Interviewer: The target is a type II toxin-antitoxin system RelE/ParE family toxin from Algoriphagus: MKYSLQILNSAEIEISDAINYYERKLIGLGQRFLESVERSLSLIAKTPELYAIKKMPFRSCPLKGFPYLIFYAIEGEVIVVYSIFNTAQDPAKWPWNRESN

The starting binder is a 122-residue nanobody, numbered sequentially rather than by an antibody scheme: QVQLVESGGGLVQAGASLRLSCAASGSIPISVFSRMGWYRQAPGKQRELVAAIPLKVDLTNYADSVKGRFTISRDRAKNMVYLQMNSLKPEDTAVYYCNFRDLLESLGENSWGQGTQVTVSS

Structure prediction before any mutation:
């Protein structure tokens, strides 16, 4: 069974910011970040329950090669990507810890 | 579905420049994984990537054989992608194809234009 993906606008902004950050540090590194995210999301779409629930209903997938987590949830036949989170940030900023904003 | 139309090919002498254009139309669902690009295919050879540009981020990717000579660019308002080809060599002779693709399965897009011939004489 194939799941569809929905990437929240906030998560797309996080991906875009990370890409720009890494590309400024080294030409080509932003591209490698993008490819790593794509590979992880493709795996999540094929096997959405592979990664453990961190806090119901959110699951976290570590991004290979970069200090980021993909936070997502399975919502029916749709996988919703809530955040591509830099692990150096305060855990209070995780999706389920964010108050009104 | 995305429709792509290339233009700007032709016959030129070695050392000359050409600018290829690709007009994109139709339903264009854009994400950080969406990209447009140029591929080329010489007679008897496999189609190879020339240059690619993601649509929501400032990245470009070039084949080693064209770095420093070719520049890919985009006009978001017109849904156009361009390939400026400078210092053309006979080995650049090929049919050039515009491509739209999204790397995520949920969008499933991999669209090609009809191709435009570029011929570089020595």

Where do they meet?

Designer: On a mostly helical face of the target, bordered by a strand. All structures and binding effects here are computed, not measured. In the binder's CDR1, Val32 rests on target Glu12 and Ile15, while Phe33 sits among target Ile7, Leu34, Val37, Glu38 and Leu41. In CDR2, Lys56 forms a salt bridge with target Glu12, Val57 meets target Ser16 and Ile19, and Leu59 covers target Ile19, Glu23, Gly30 and Gln31. In CDR3, Leu103 touches target Glu38, and Leu104 target Leu5 and Leu41.

Interviewer: In which direction does Ser31Asn/Asn110Gln shift affinity?

Designer: Upward, by prediction, so this variant becomes the reference, the design we build on and compare against. Binder residue 31 in CDR1 only grazes target Glu12 either way, and residue 110 in CDR3 makes no lasting contact. The contacts don't explain the gain.

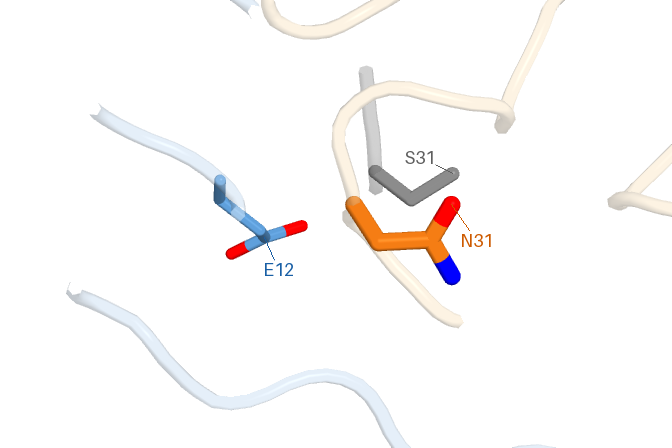
Ser31Asn beside target Glu12, with the old side chain gray, the new one orange and the target blue. Each close-up shows one of several predicted models, with close polar atoms joined by dashes; the text follows the consensus of the predictions, so the two can differ.

Interviewer: Is Leu59His/Leu107Lys worth synthesizing for tighter binding?

Designer: No, it is predicted to bind far worse. In the reference, binder Leu59 lies across target Ile19, Glu23, Gly30, Gln31 and Leu34, and Leu107 in CDR3 covers target Leu5 and Ala45. The variant cannot be placed reliably. Polar replacements probably suit these partly greasy patches poorly, though either mutation could be responsible.

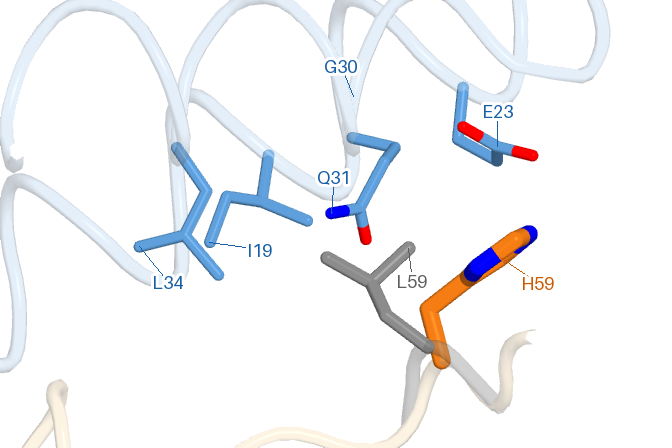
Leu59His laid onto the reference pose, with target Ile19, Glu23, Gly30, Gln31 and Leu34.

Interviewer: Does Val57Tyr/Leu104Ile make a better or a worse binder?

Designer: A worse one, as modelled. Binder Tyr57 keeps valine's contact with target Ile19 and adds a hydrogen bond to target Ser16. However, binder residue 104 shifts from target Leu5 to Ile7, and binder Leu59 loses target Gly30 and Leu34. The bulkier ring or the altered branching may disturb how the loops sit.

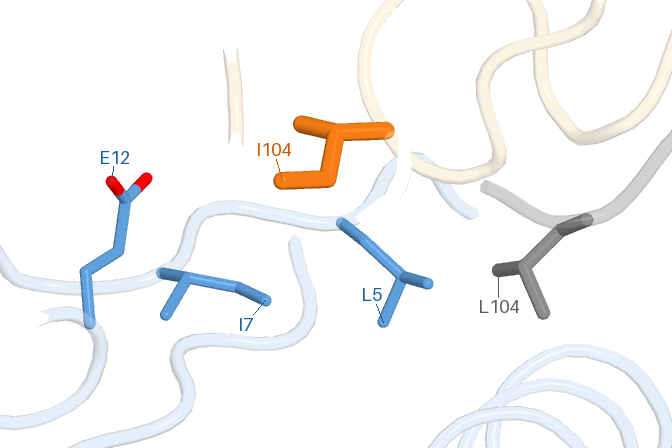
Leu104Ile, with the old binder laid onto the new pose, near target Leu5, Ile7 and Glu12.

Interviewer: If I drop Leu103Phe/Ser106Tyr from the panel, do I miss a better binder?

Designer: No, predicted binding is about the same, and the reference stays. In CDR3, Phe103 keeps leucine's contacts with target Glu38 and Leu41 but loses target Leu5. Binder Tyr106 reaches target Lys2 and hydrogen-bonds to it, where serine had no stable partner. The loss and gain may cancel.

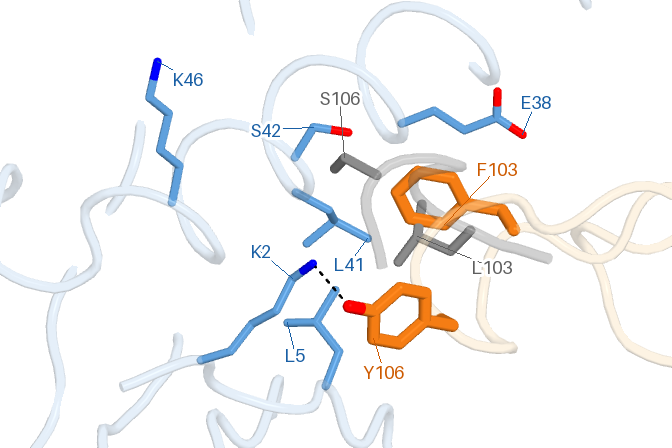
Leu103Phe/Ser106Tyr with target Lys2, Leu5, Glu38, Leu41, Ser42 and Lys46.

Interviewer: What does Asn31Arg/Val32Leu do to complex formation?

Designer: It is predicted to be strongly disfavoured. Binder Arg31 gives up the light touch on target Glu12. Binder Leu32 still meets target Glu12 and Ile15, but without valine's backbone hydrogen bond to that glutamate. Binder Lys56 also loses its salt bridge, and Leu59 its contact with target Leu34. Longer side chains may push CDR1 out of position.

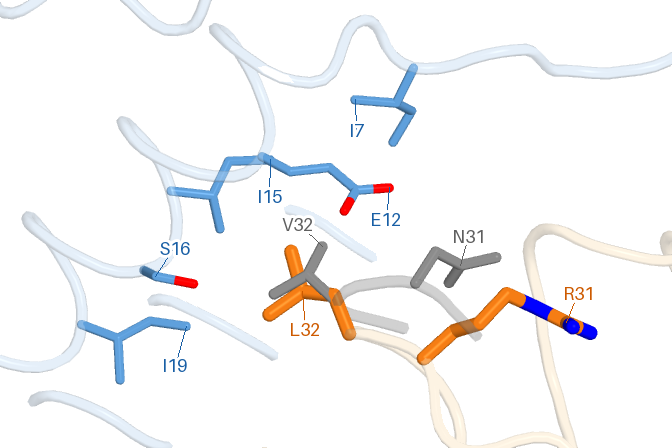
Asn31Arg/Val32Leu with target Ile7, Glu12, Ile15, Ser16 and Ile19.

Interviewer: Which way does Phe33Met/Leu59Pro move affinity?

Designer: Sharply downward in the prediction, with no dependable bound arrangement. Binder Phe33 normally fills a largely hydrophobic patch of target Ile7, Ile15, Leu34, Val37, Glu38 and Leu41, and Leu59 spans the neighbouring surface. Methionine lacks the broad ring and proline constrains the backbone, so both could contribute.

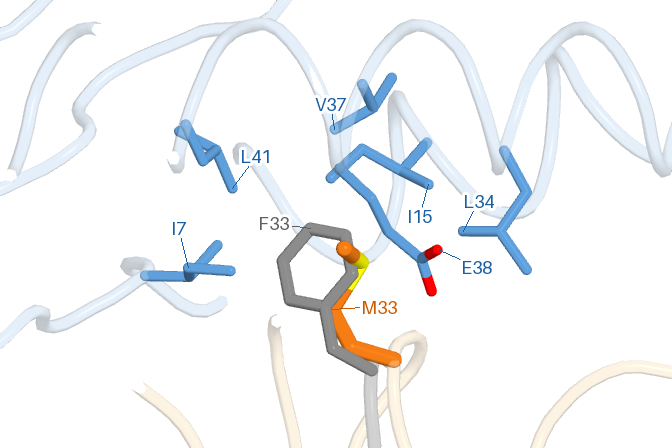
Phe33Met among target Ile7, Ile15, Leu34, Val37, Glu38 and Leu41.

Interviewer: Would Arg35Met/Leu59Asn be worth making?

Designer: No, it is expected to bind far worse, and its placement is uncertain. Methionine cannot make the salt bridge between Arg35 in CDR1 and target Glu38. Asparagine puts a polar amide where binder Leu59 meets target Ile19 and Leu34. The two effects can't be separated here.

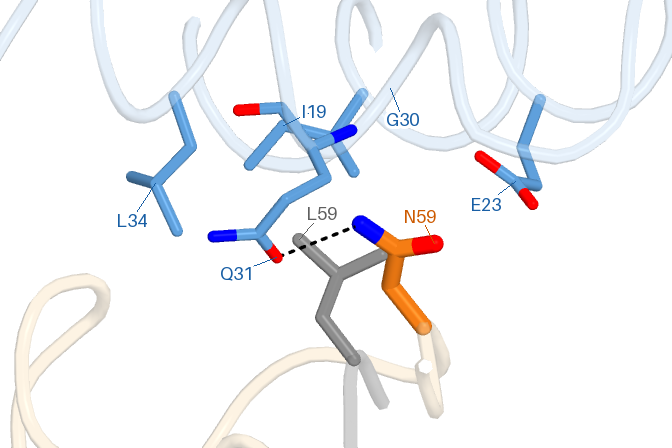
Leu59Asn with target Ile19, Glu23, Gly30, Gln31 and Leu34.

Interviewer: Is the binder better or worse with Phe33Met/Leu104His?

Designer: Worse, by prediction. Binder Met33 retains target Leu34, Val37 and Glu38 but misses Ile7, Ile15 and Leu41. Binder His104 trades leucine's packing against target Leu5 for hydrogen bonds to that residue's backbone, and binder Leu59 slips off target Ile19 and Gly30. The new bonds apparently don't repay the lost hydrophobic contact.

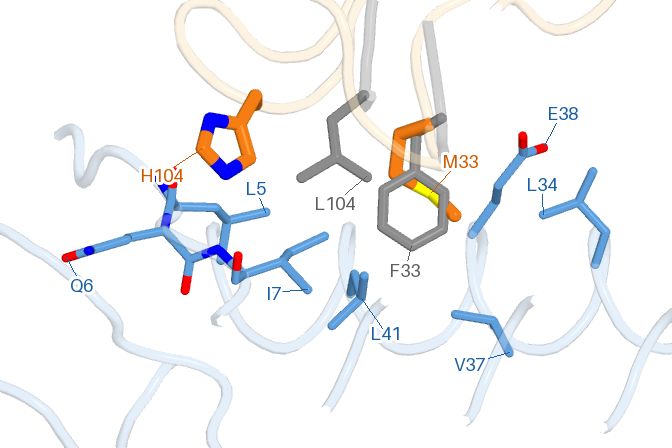
Phe33Met/Leu104His with target Leu5, Ile7, Leu34, Val37, Glu38 and Leu41.

Interviewer: Would leaving out Pro29Phe/Pro54Asn mean missing a better binder?

Designer: Yes, keep it. Predicted binding is far better, and it becomes the reference. Residue 29 in CDR1 has no persistent target contact before or after. In CDR2, Asn54 just brushes target Leu34, where proline had no regular partner. Binder Arg35 actually loses its salt bridge, and Leu59 loses target Gly30 and Leu34, so the contacts don't account for the improvement. Removing the prolines might let the loops settle more comfortably.

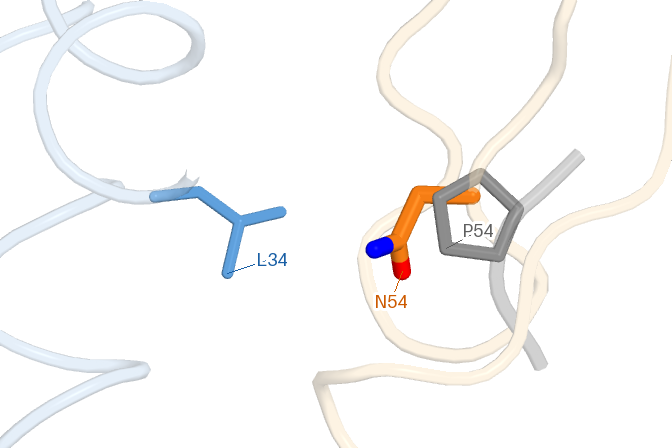
Pro54Asn beside target Leu34.

Interviewer: How does Val57Ile/Leu107Tyr affect complex formation?

Designer: It is predicted to leave it about unchanged, so neither mutation is kept. Binder Ile57 rests against target Ile19, whereas valine only skims that residue and Ser16. Binder Tyr107 leaves target Leu5 and Ala45 for Lys2, Tyr3 and Ser4, seemingly exchanging one useful surface for another.

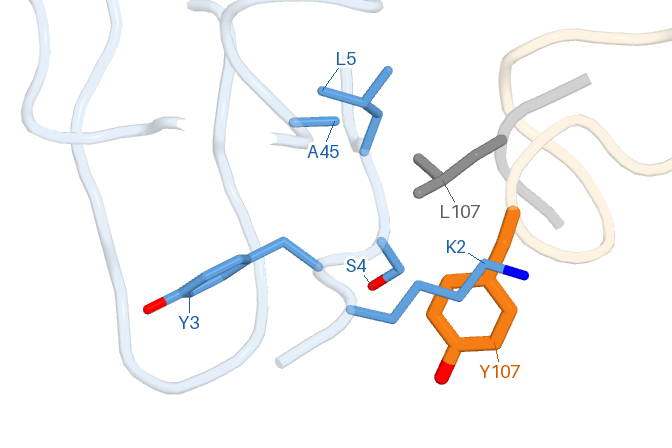
Leu107Tyr with target Lys2, Tyr3, Ser4, Leu5 and Ala45.

Interviewer: Where does Asn31Asp/Phe33Tyr take affinity?

Designer: Steeply downward, as computed, and no convincing complex emerges. Binder Asn31 lightly touches target Glu12, so aspartate could bring like charges together. Tyrosine adds a hydroxyl where binder Phe33 nestles among target Ile15, Leu34, Val37, Glu38 and Leu41, and burying it without a partner would be costly. Either could explain the drop.

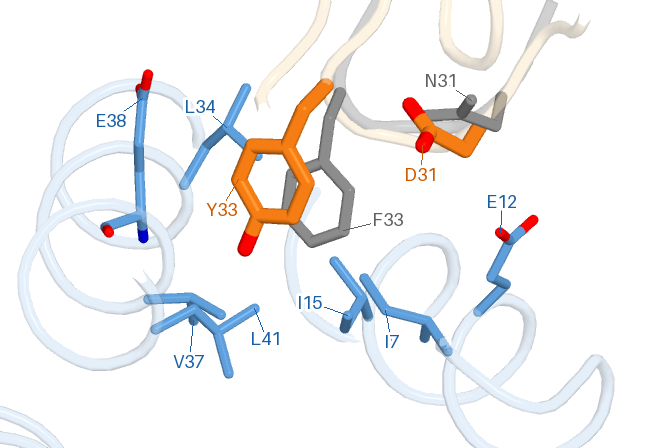
Asn31Asp/Phe33Tyr with target Glu12, Ile15, Leu34, Val37, Glu38 and Leu41.

Interviewer: For tighter binding, should I synthesize Arg101Lys/Glu105Ile?

Designer: Yes, it is predicted to bind better, and it is the new reference. Neither CDR3 position holds a steady contact with the target, before or after. Elsewhere, binder Phe33 regains target Ile7. That suggests an indirect effect on loop shape, which can't be assigned to either mutation alone.

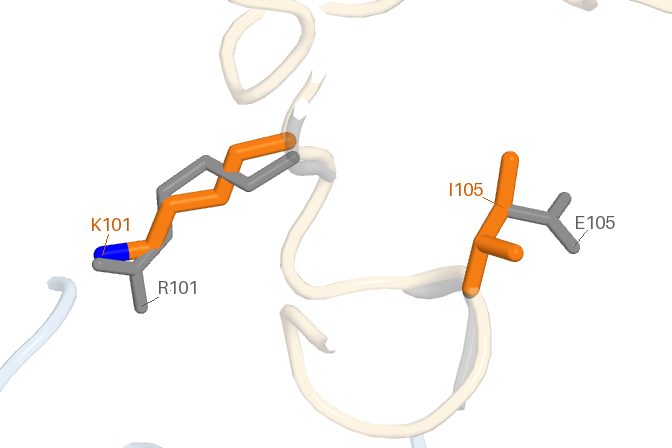
Arg101Lys/Glu105Ile, with no target residue close enough to be drawn.

Interviewer: Does Leu104Ile/Leu107Gly improve the binder or weaken it?

Designer: It weakens predicted binding. Binder Ile104 still meets target Leu5, as leucine does, but Gly107 has no side chain to cover target Leu5 and Ala45. Losing that cover is a plausible cause, although glycine's flexibility or isoleucine's shape may also matter.

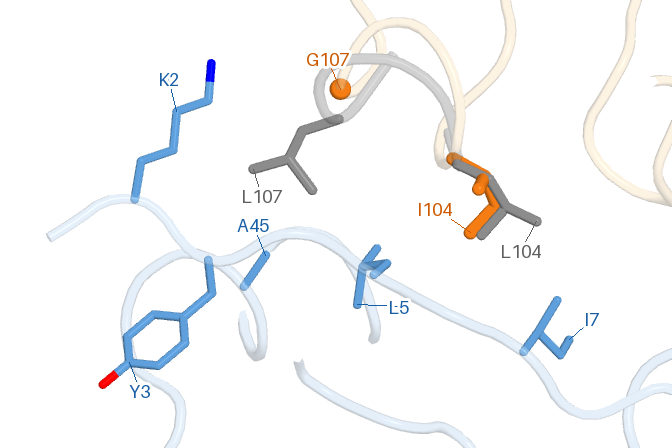
Leu104Ile/Leu107Gly with target Lys2, Tyr3, Leu5, Ile7 and Ala45.

Interviewer: Would I lose a better binder by skipping Phe33Asn/Val57Leu?

Designer: No, drop it. Modelled binding declines greatly, leaving no trustworthy pose. A small polar asparagine seems a poor substitute for binder Phe33 against target Ile7, Leu34, Val37, Glu38 and Leu41. Binder Val57 contacts only target Ser16, so I suspect the missing ring more, though this pair doesn't isolate it.

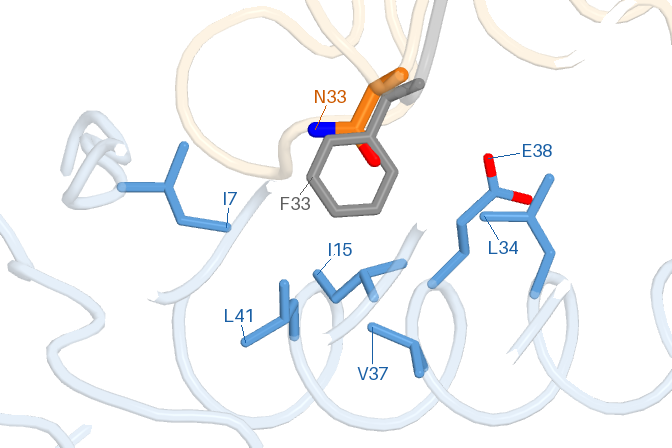
Phe33Asn laid onto the reference pose, with target Ile7, Ile15, Leu34, Val37, Glu38 and Leu41.

Interviewer: What happens to complex formation with Leu104Thr/Ser106Val?

Designer: It is predicted to be heavily disfavoured. Binder Thr104 keeps the contact with target Leu5, and Val106 grazes target Ser4 where serine had no lasting contact. But binder Leu107, though unmutated, comes away from target Leu5 and Ala45. Both new residues branch near the backbone, which may reshape CDR3, and threonine also offers less hydrophobic surface than leucine.

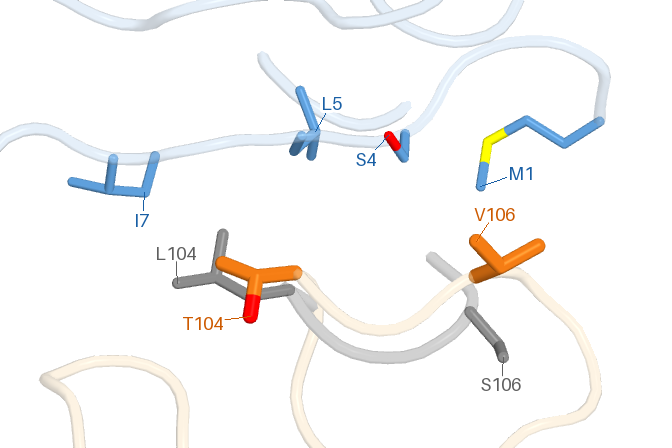
Leu104Thr/Ser106Val with target Met1, Ser4, Leu5 and Ile7.

Interviewer: In which direction does Lys56Leu/Leu59Phe move affinity?

Designer: Downward, by prediction. Binder residue 56 swaps a faint contact with target Glu12 for one with Ser16. Binder Phe59 adds target Ile19, Gly30 and Leu34 to leucine's Glu23 and Gln31, and binder Thr60 gains a backbone hydrogen bond to target Gln31. Yet binder Val32, while picking up target Leu34, loses its packing and backbone hydrogen bond with target Glu12, and binder Leu103 leaves target Glu38. A closer fit in CDR2 seems to cost the other loops.

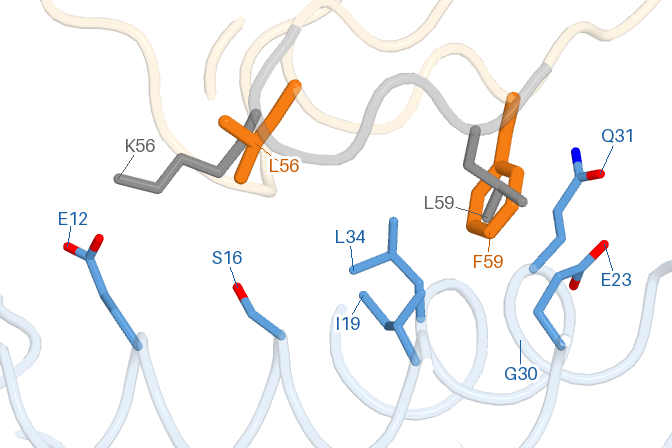
Lys56Leu/Leu59Phe with target Glu12, Ser16, Ile19, Glu23, Gly30, Gln31 and Leu34.

Interviewer: Is Asn31Ser/Leu59Val worth making for tighter binding?

Designer: Probably not. Computed binding is about the same, so the reference stands. Binder Ser31 brushes target Glu12 just as asparagine does, and Val59 keeps target Glu23 while losing Gln31. A smaller aliphatic side chain appears tolerable there, at least in this pairing.

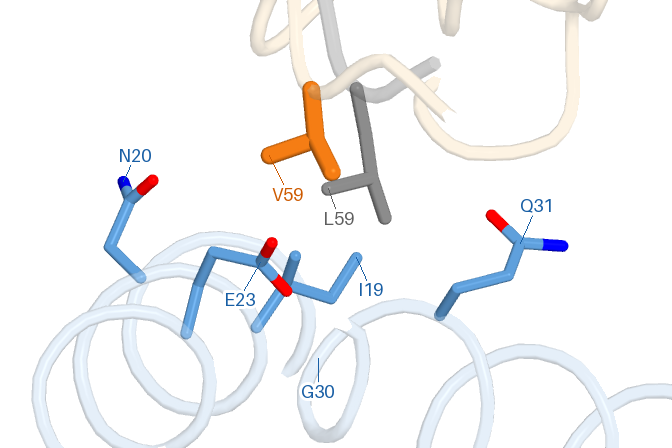
Leu59Val with target Ile19, Asn20, Glu23, Gly30 and Gln31.

Interviewer: Which design comes out best overall?

Designer: The one carrying Pro29Phe/Ser31Asn/Pro54Asn/Arg101Lys/Glu105Ile/Asn110Gln. It is predicted to bind far better than the start, with a confidently modelled interface. Its sequence is: QVQLVESGGGLVQAGASLRLSCAASGSIFINVFSRMGWYRQAPGKQRELVAAINLKVDLTNYADSVKGRFTISRDRAKNMVYLQMNSLKPEDTAVYYCNFKDLLISLGEQSWGQGTQVTVSS

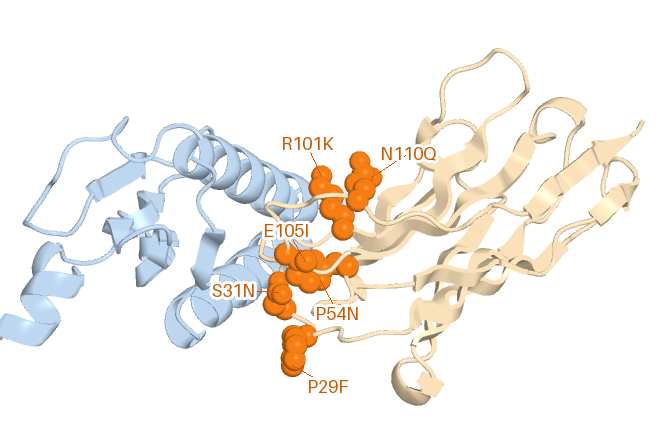
The whole final complex, with the target pale blue, the binder pale orange and the side chains that differ from the start as orange spheres.

Interviewer: So what does this target want from a binder?

Designer: The predictions favour a phenylalanine at binder position 33, seated among target Ile7, Leu34, Val37, Glu38 and Leu41. Beside it they favour a compact valine at 32, with its backbone hydrogen-bonded to target Glu12. In CDR3, leucines at 103, 104 and 107 gather around target Leu5, with aromatic residues apparently tolerated at 103 and 107. CDR2 suits modest aliphatic side chains: valine or isoleucine at 57, near target Ser16 and Ile19, and leucine or valine at 59, against target Glu23.

In the binder, they argue against replacing Phe33 or Leu104, enlarging Val32, putting a polar residue, proline or phenylalanine at 59, or stripping the side chain from 107. Each warning rests on paired mutations, so individual blame remains an inference. The predicted gains all come from positions with little or no direct contact, which favours preserving the hydrophobic contact residues and varying the loop positions around them.